# A helical minibinder against an Acidobacteriota transcriptional regulator

The starting design was a 91-residue minibinder that laid its second helix across a mostly helical surface of the target, a transcriptional regulator from Acidobacteriota. All structures and outcomes here were computed, and none was checked by experiment.

Target sequence: MLHAIADPTRRRILQALKEKGACSIGKEVGLCACDIEQRVRLSQPTISHHMAILNKAGLVEARKQGQWMWYRRNEAALHELARNLRDEL

Starting binder sequence: MSKRLERKKKALEGLSPDEFEAVFDILVDGFEDEIDEGKLSKKERRALFEEMEDYFNAFLEVAEENPKKRGILGRIKRAFKRLKKRLAALS

Structure prediction before any mutation:
Amino acid sequence: MLHAIADPTRRRILQALKEKGACSIGKEVGLCACDIEQRVRLSQPTISHHMAILNKAGLVEARKQGQWMWYRRNEAALHELARNLRDEL
Amino acid sequence: MSKRLERKKKALEGLSPDEFEAVFDILVDGFEDEIDEGKLSKKERRALFEEMEDYFNAFLEVAEENPKKRGILGRIKRAFKRLKKRLAALS
Repeated sequence: MLHAIADPTRRRILQALKEKGACSIGKEVGLCACDIEQRVRLSQPTISHHMAILNKAGLVEARKQGQWMWYRRNEAALHELARNLRDEL
Repeated sequence: MSKRLERKKKALEGLSPDEFEAVFDILVDGFEDEIDEGKLSKKERRALFEEMEDYFNAFLEVAEENPKKRGILGRIKRAFKRLKKRLAALS
């Protein structure tokens, strides 16, 4: 899990998912891939690569909505990670 | 208390520069989330401040002593000042 966030680019992506202006799907707040592309200035294949790593680590939720990819931070997982780090240190 | 600080410092010294930054970012976010919940008693706010001080001092010492980690020294100082101000504002 720490390896998934050790990459500075993945941390930039997680920060971008935190900022206001996210697309909503029902009651959930998240960003579509093009919103993320604008905020972090990375190509769609690069974003997809990093998002797959973050999703496998449980740190982002990824959903397909038609031909669009929607992403959201897994706040519960990130909160648990912070608490686990505090317990270990 | 100095034993707890030294333990934190030793753990942080073992991290790569990228891991050091990642752990810092995660801990700051966790502290911010706890403050933003706004459910902290006076005792809990004092305990949180003491814990934050221990972590931030450990980060500062490691960043000052390790050139590859020194790049976030300013971020550490600014984050600590910001979190102290936000915690005081809950009063």

At the start of helix 2, binder Asp18, Glu19 and Ala22 rested against the target's N-terminal region, while binder Glu21 and Asp25 formed salt bridges with target Arg11. Binder Val23 and Ile26 covered a hydrophobic patch made of target Leu2, Ile5, Leu81, Ala82 and Leu85, and binder Asp29 paired with target Lys18.

Near the target's C terminus, Arg86 was surrounded by binder Leu27, Phe31 and Glu34 from helix 2 and by Glu51 and Tyr55 from helix 3. Binder Lys8, in helix 1, joined Tyr55 against target Leu89. Each variant was built from, and compared with, the best design so far, called the incumbent.

## Helix 2 and the target's N-terminal region

The substitution p.Asp25Glu was computed to be favorable and was carried forward. Binder Asp25 had both leaned on target Arg11 and formed a salt bridge with it, and glutamate kept the bridge. Farther along helix 2, a like-charge approach between binder Asp33 and target Glu75 disappeared. The extra methylene may have let the charges pair with the helix in a more comfortable position.

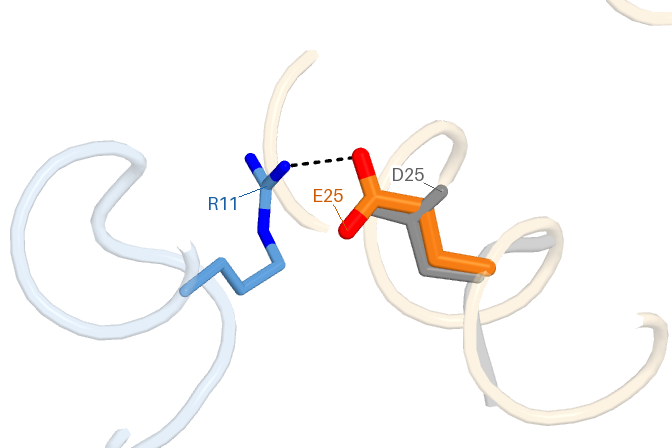
The p.Asp25Glu substitution, with the old side chain in gray, the new one in orange and target Arg11 in blue. Dashes in these pictures mark polar contacts in a single prediction; some don't hold up in repeat predictions, and the text doesn't count them.

For p.Lys8Glu/p.Glu19Gln, the predicted effect was negative. Binder residue 8 still lay against target Leu89, and residue 19 still only grazed target Leu2 and Ala6, but binder Asp18 lost its contact with target Pro8. The charge reversal in helix 1 and the charge removal in helix 2 came together, so neither could be blamed alone.

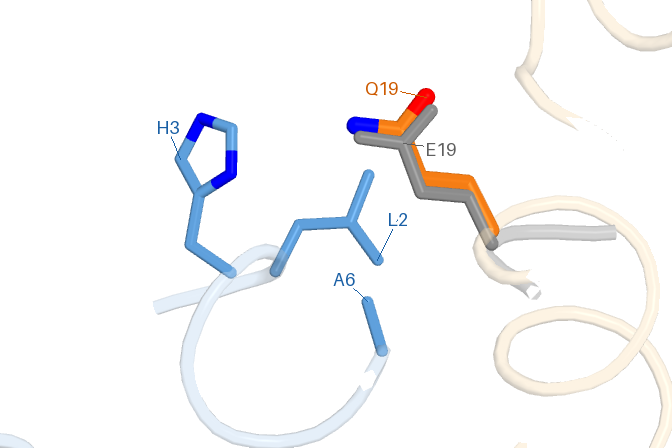
The p.Glu19Gln substitution beside target Leu2, His3 and Ala6.

Predicted affinity decreased with p.Glu19Trp. The indole turned a glancing contact into packing against target Leu2, His3 and Ala6. However, binder Asp18 came away from target Ala6, and binder Val23 from target Leu2 and Leu85. The bulky ring probably made its own contacts at the expense of its neighbors' fit.

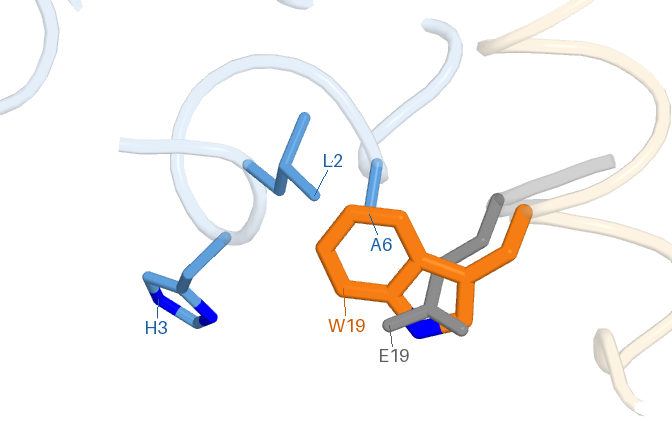
The p.Glu19Trp substitution with target Leu2, His3 and Ala6.

The charge reversal p.Glu25Lys was computed to be unfavorable. The salt bridge to target Arg11 vanished, and the lysine instead hydrogen-bonded to target Gln15 while lying close to the positive charge of target Lys18. That hydrogen bond apparently could not repay the exchange of attraction for repulsion, and binder Glu25 stayed.

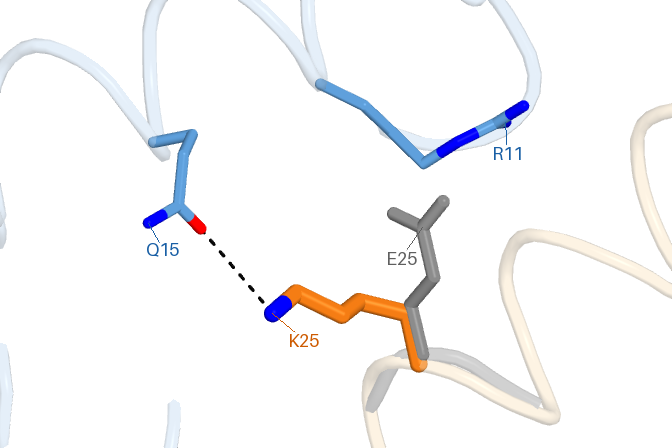
The p.Glu25Lys substitution near target Arg11 and Gln15.

With p.Glu19Asp, predicted affinity decreased. Aspartate brushed target Leu2 and Ala6 as lightly as glutamate had, while binder Asp18 lost its packing against target Pro8, as in the variant containing Gln19. Since the charge was conserved, side-chain length or aspartate's weaker helix propensity may have affected how this end of helix 2 sat.

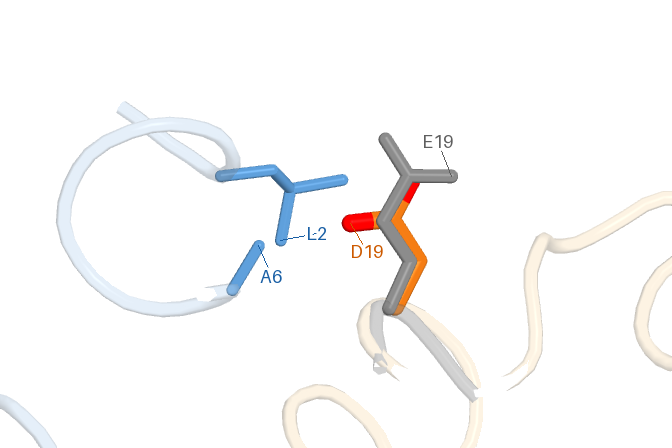
The p.Glu19Asp substitution beside target Leu2 and Ala6.

Shortening another acid, p.Glu21Asp, had a negative predicted effect. The old and new binder residues both lay against target Arg11 and formed a salt bridge with it, so the contacts did not explain the result.

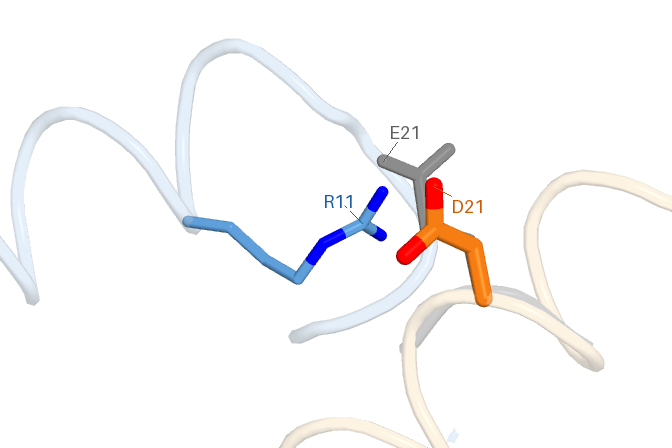
The p.Glu21Asp substitution and target Arg11.

The variant p.Glu21His/p.Glu34Met was computed to be unfavorable. Binder His21 touched target Arg11 and binder Met34 touched target Arg86, but neither retained the salt bridge of the glutamate it replaced. Lost charge pairing was a plausible cause, although this variant could not show which position mattered.

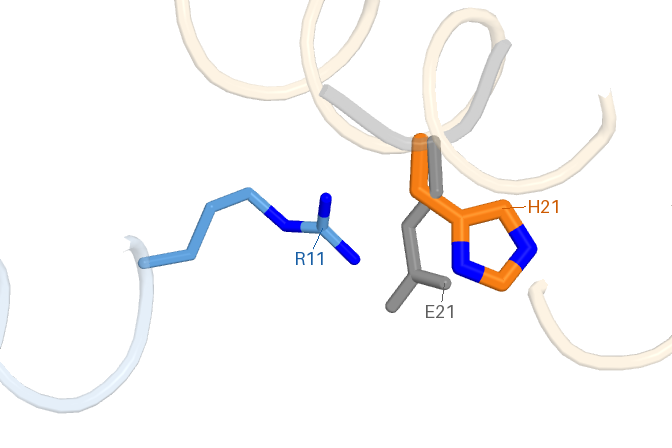
The p.Glu21His substitution and target Arg11.

## The hydrophobic patch and its charged rim

The predicted effect of p.Ile26Tyr was negative. Binder Ile26 had nestled among target Ile5, Leu81, Ala82 and Leu85. Tyrosine kept Ile5 and Leu81 and reached target Leu78, but gave up Ala82 and Leu85, and the salt bridge from binder Asp29 to target Lys18 also broke. The long, flat ring seemed to fit this patch less well than a compact, branched side chain.

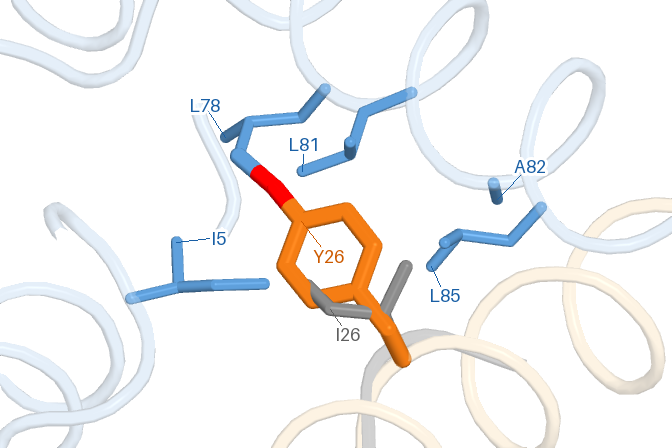
The p.Ile26Tyr substitution among target Ile5, Leu78, Leu81, Ala82 and Leu85.

With p.Asp18Leu/p.Ala22Trp, predicted affinity decreased sharply. In the incumbent, binder Asp18 rested on target Ala6 and Pro8, and binder Ala22 on target Ile5 and Arg11. The variant could not be placed reliably on the target, so its contacts were unknown. Tryptophan may have been too large for alanine's space, but replacing Asp18 could also have contributed.

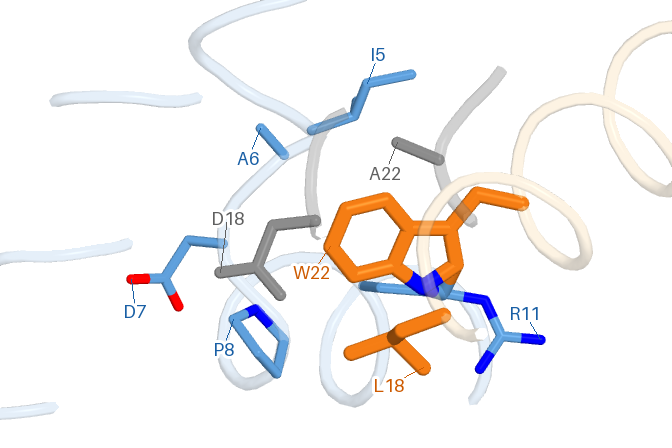
The p.Asp18Leu/p.Ala22Trp substitutions with target Ile5, Ala6, Asp7, Pro8 and Arg11.

The substitution p.Asp29Glu had a positive predicted effect, and this variant became the incumbent. Binder Asp29 had paired only with target Lys18, whereas glutamate also reached target Arg73. The longer side chain came near target Glu75 as well, but the added attraction apparently outweighed that repulsion.

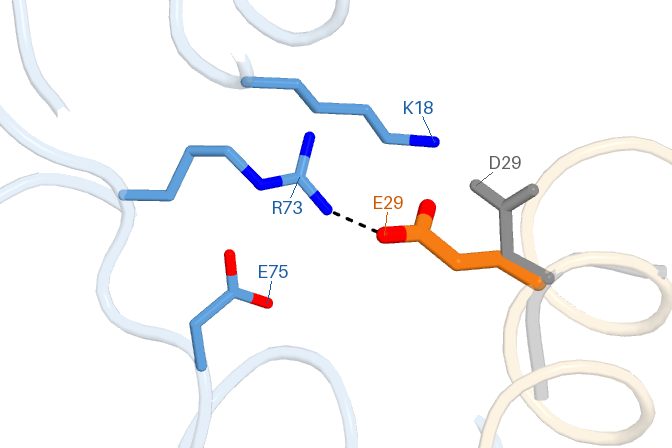
The p.Asp29Glu substitution near target Lys18, Arg73 and Glu75.

For p.Glu21Thr, predicted affinity was essentially unchanged, and the incumbent stood. Threonine stayed against target Arg11 without forming a salt bridge. Aspartate had kept that bridge and fared worse, so a charge at binder position 21 seemed dispensable, perhaps because binder Glu25 already paired with the same arginine.

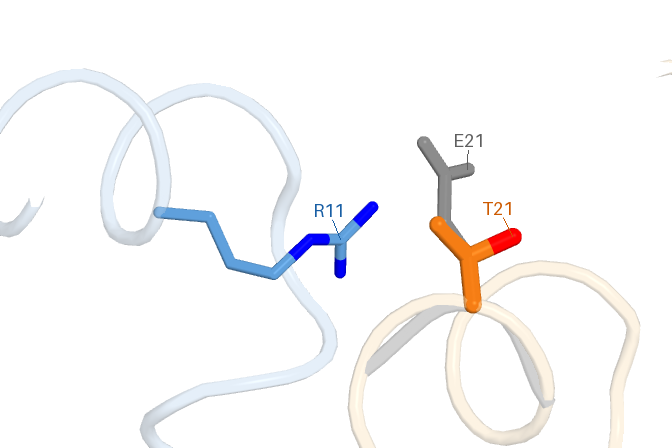
The p.Glu21Thr substitution and target Arg11.

The pair p.Gly14Lys/p.Ala22Gly increased predicted affinity, and both substitutions were kept. Binder position 14, in helix 1, had no stable contact with the target before or after. At position 22, removing the methyl group reduced packing against target Ile5 and Arg11 to a light touch, so the contacts offered no direct explanation. Lysine might have steadied helix 1, or glycine might have eased the seating of helix 2, but neither was tested alone.

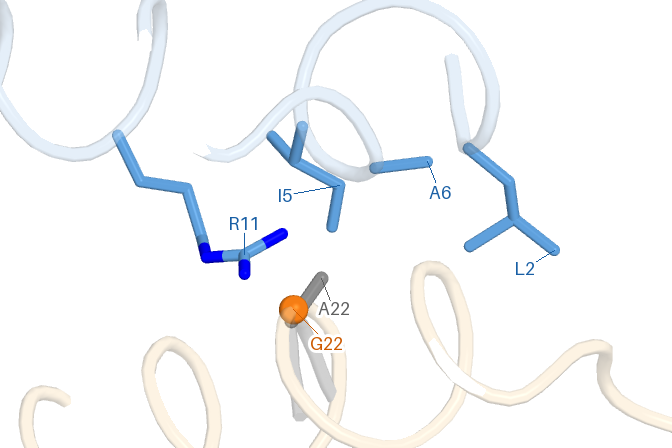
The p.Ala22Gly substitution with target Leu2, Ile5, Ala6 and Arg11.

## Helix 3 and the target's C terminus

The variant p.Phe20Tyr/p.Tyr55Lys was computed to be favorable and replaced the incumbent. Neither aromatic residue at binder position 20 made lasting contact with the target. Binder Lys55 preserved tyrosine's packing against target Arg86 and Leu89 and its hydrogen bond to the Arg86 backbone, but not the one to the Leu89 backbone.

Elsewhere, binder Leu12 settled against target Leu89 and binder Glu19 against target Ala6, while binder Glu21 stopped packing against target Arg11. Lysine offers a flexible hydrocarbon stem tipped with a hydrogen-bond donor, which may have allowed the interface to adjust. Its contribution could not be separated from that of binder Tyr20.

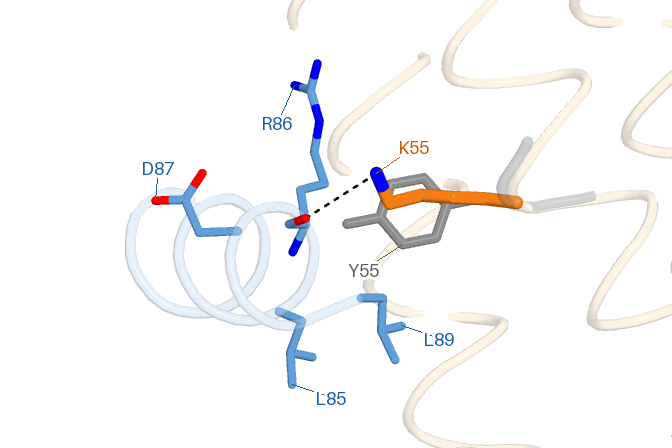
The p.Tyr55Lys substitution beside target Leu85, Arg86, Asp87 and Leu89.

For p.Glu29Asp/p.Lys55Arg, the predicted effect was negative. In this incumbent, binder Glu29 paired with target Arg73 and lay near target Glu75, whereas aspartate paired with target Lys18 instead. Binder Arg55 kept lysine's contacts and restored the hydrogen bond to the backbone of target Leu89. Losing the reach to Arg73 would fit the earlier result at position 29, although a cost from the new arginine could not be excluded.

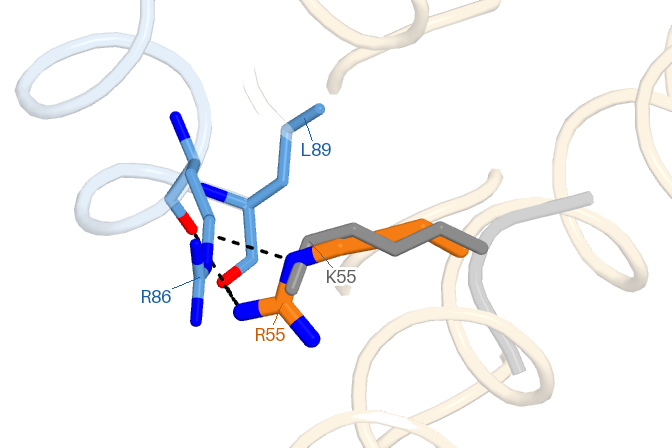
The p.Lys55Arg substitution with target Arg86 and Leu89.

The substitution p.Lys55Pro decreased predicted affinity. Binder residue 55 lost its hold on target Arg86 and Leu89. Binder Lys8 gained a hydrogen bond to the Leu89 backbone, while binder Asp33 moved near the like charge of target Glu75. Proline cannot donate a hydrogen bond and tends to distort helices, so it may have disturbed helix 3 as well as removing useful contacts.

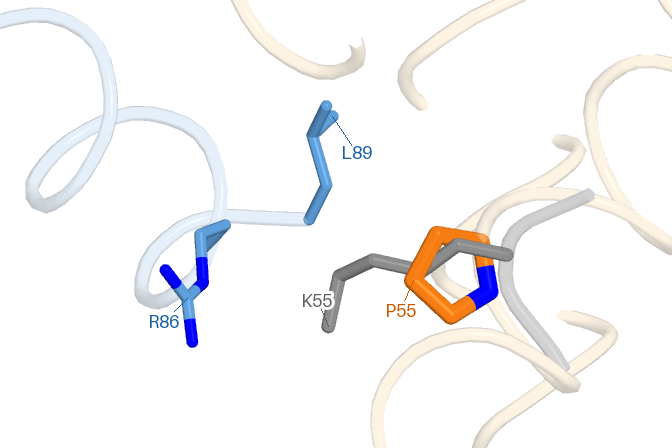
The p.Lys55Pro substitution with target Arg86 and Leu89.

## The binder loop beside target Leu2

The substitution p.Leu15Phe was computed to be roughly neutral and was not adopted. Binder Leu15, in the loop between helices 1 and 2, had only skimmed target Leu2. Phenylalanine made fuller contact, but binder Glu19 lost its packing against target Ala6, and the gain and loss may have canceled.

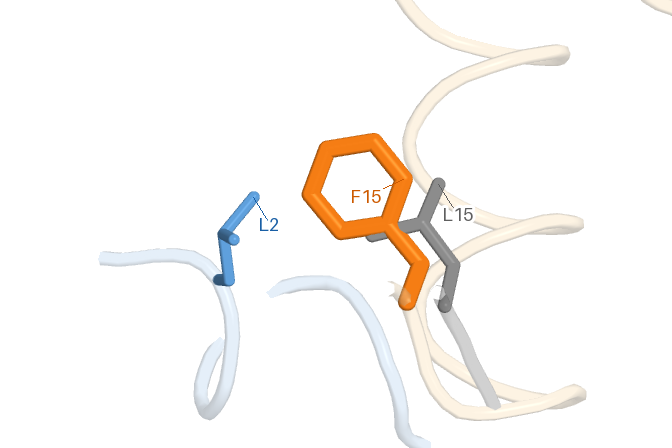
The p.Leu15Phe substitution beside target Leu2.

## The whole interface

The best design overall carried p.Gly14Lys/p.Phe20Tyr/p.Ala22Gly/p.Asp25Glu/p.Asp29Glu/p.Tyr55Lys. It was computed to be far more favorable than the starting design, and its interface was predicted with confidence.

Final binder sequence: MSKRLERKKKALEKLSPDEYEGVFEILVEGFEDEIDEGKLSKKERRALFEEMEDKFNAFLEVAEENPKKRGILGRIKRAFKRLKKRLAALS

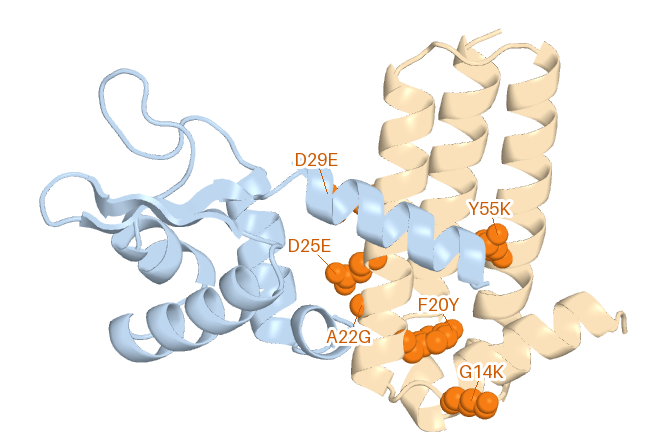
The final complex, with the target in pale blue, the binder in pale orange and the side chains that differ from the start as orange spheres.

For this target, the predictions favored a helix with a compact hydrophobic center and acidic flanks. Binder Val23, Ile26 and Leu27 covered the patch around target Ile5, Leu81, Ala82 and Leu85, with isoleucine preferred to tyrosine at 26. Glutamate was preferred to aspartate at binder positions 25 and 29, facing target Arg11 and Arg73. At the start of the helix, the favored arrangement kept binder Asp18 and Glu19 and a small residue at 22, while position 21 accepted glutamate or threonine.

At the target's C terminus, the favored design enclosed Arg86 with binder Leu27 and Phe31 and the acids Glu34 and Glu51, and met target Leu89 with binder Lys8 and Leu12, though none of these was varied alone. Binder position 55 appeared to need a side chain able both to pack and to donate a hydrogen bond to the target backbone, as lysine did. The predictions argued against lysine at binder position 25, aspartate at 19 or 21, proline at 55, and large aromatic rings at 19, 26 and possibly 22.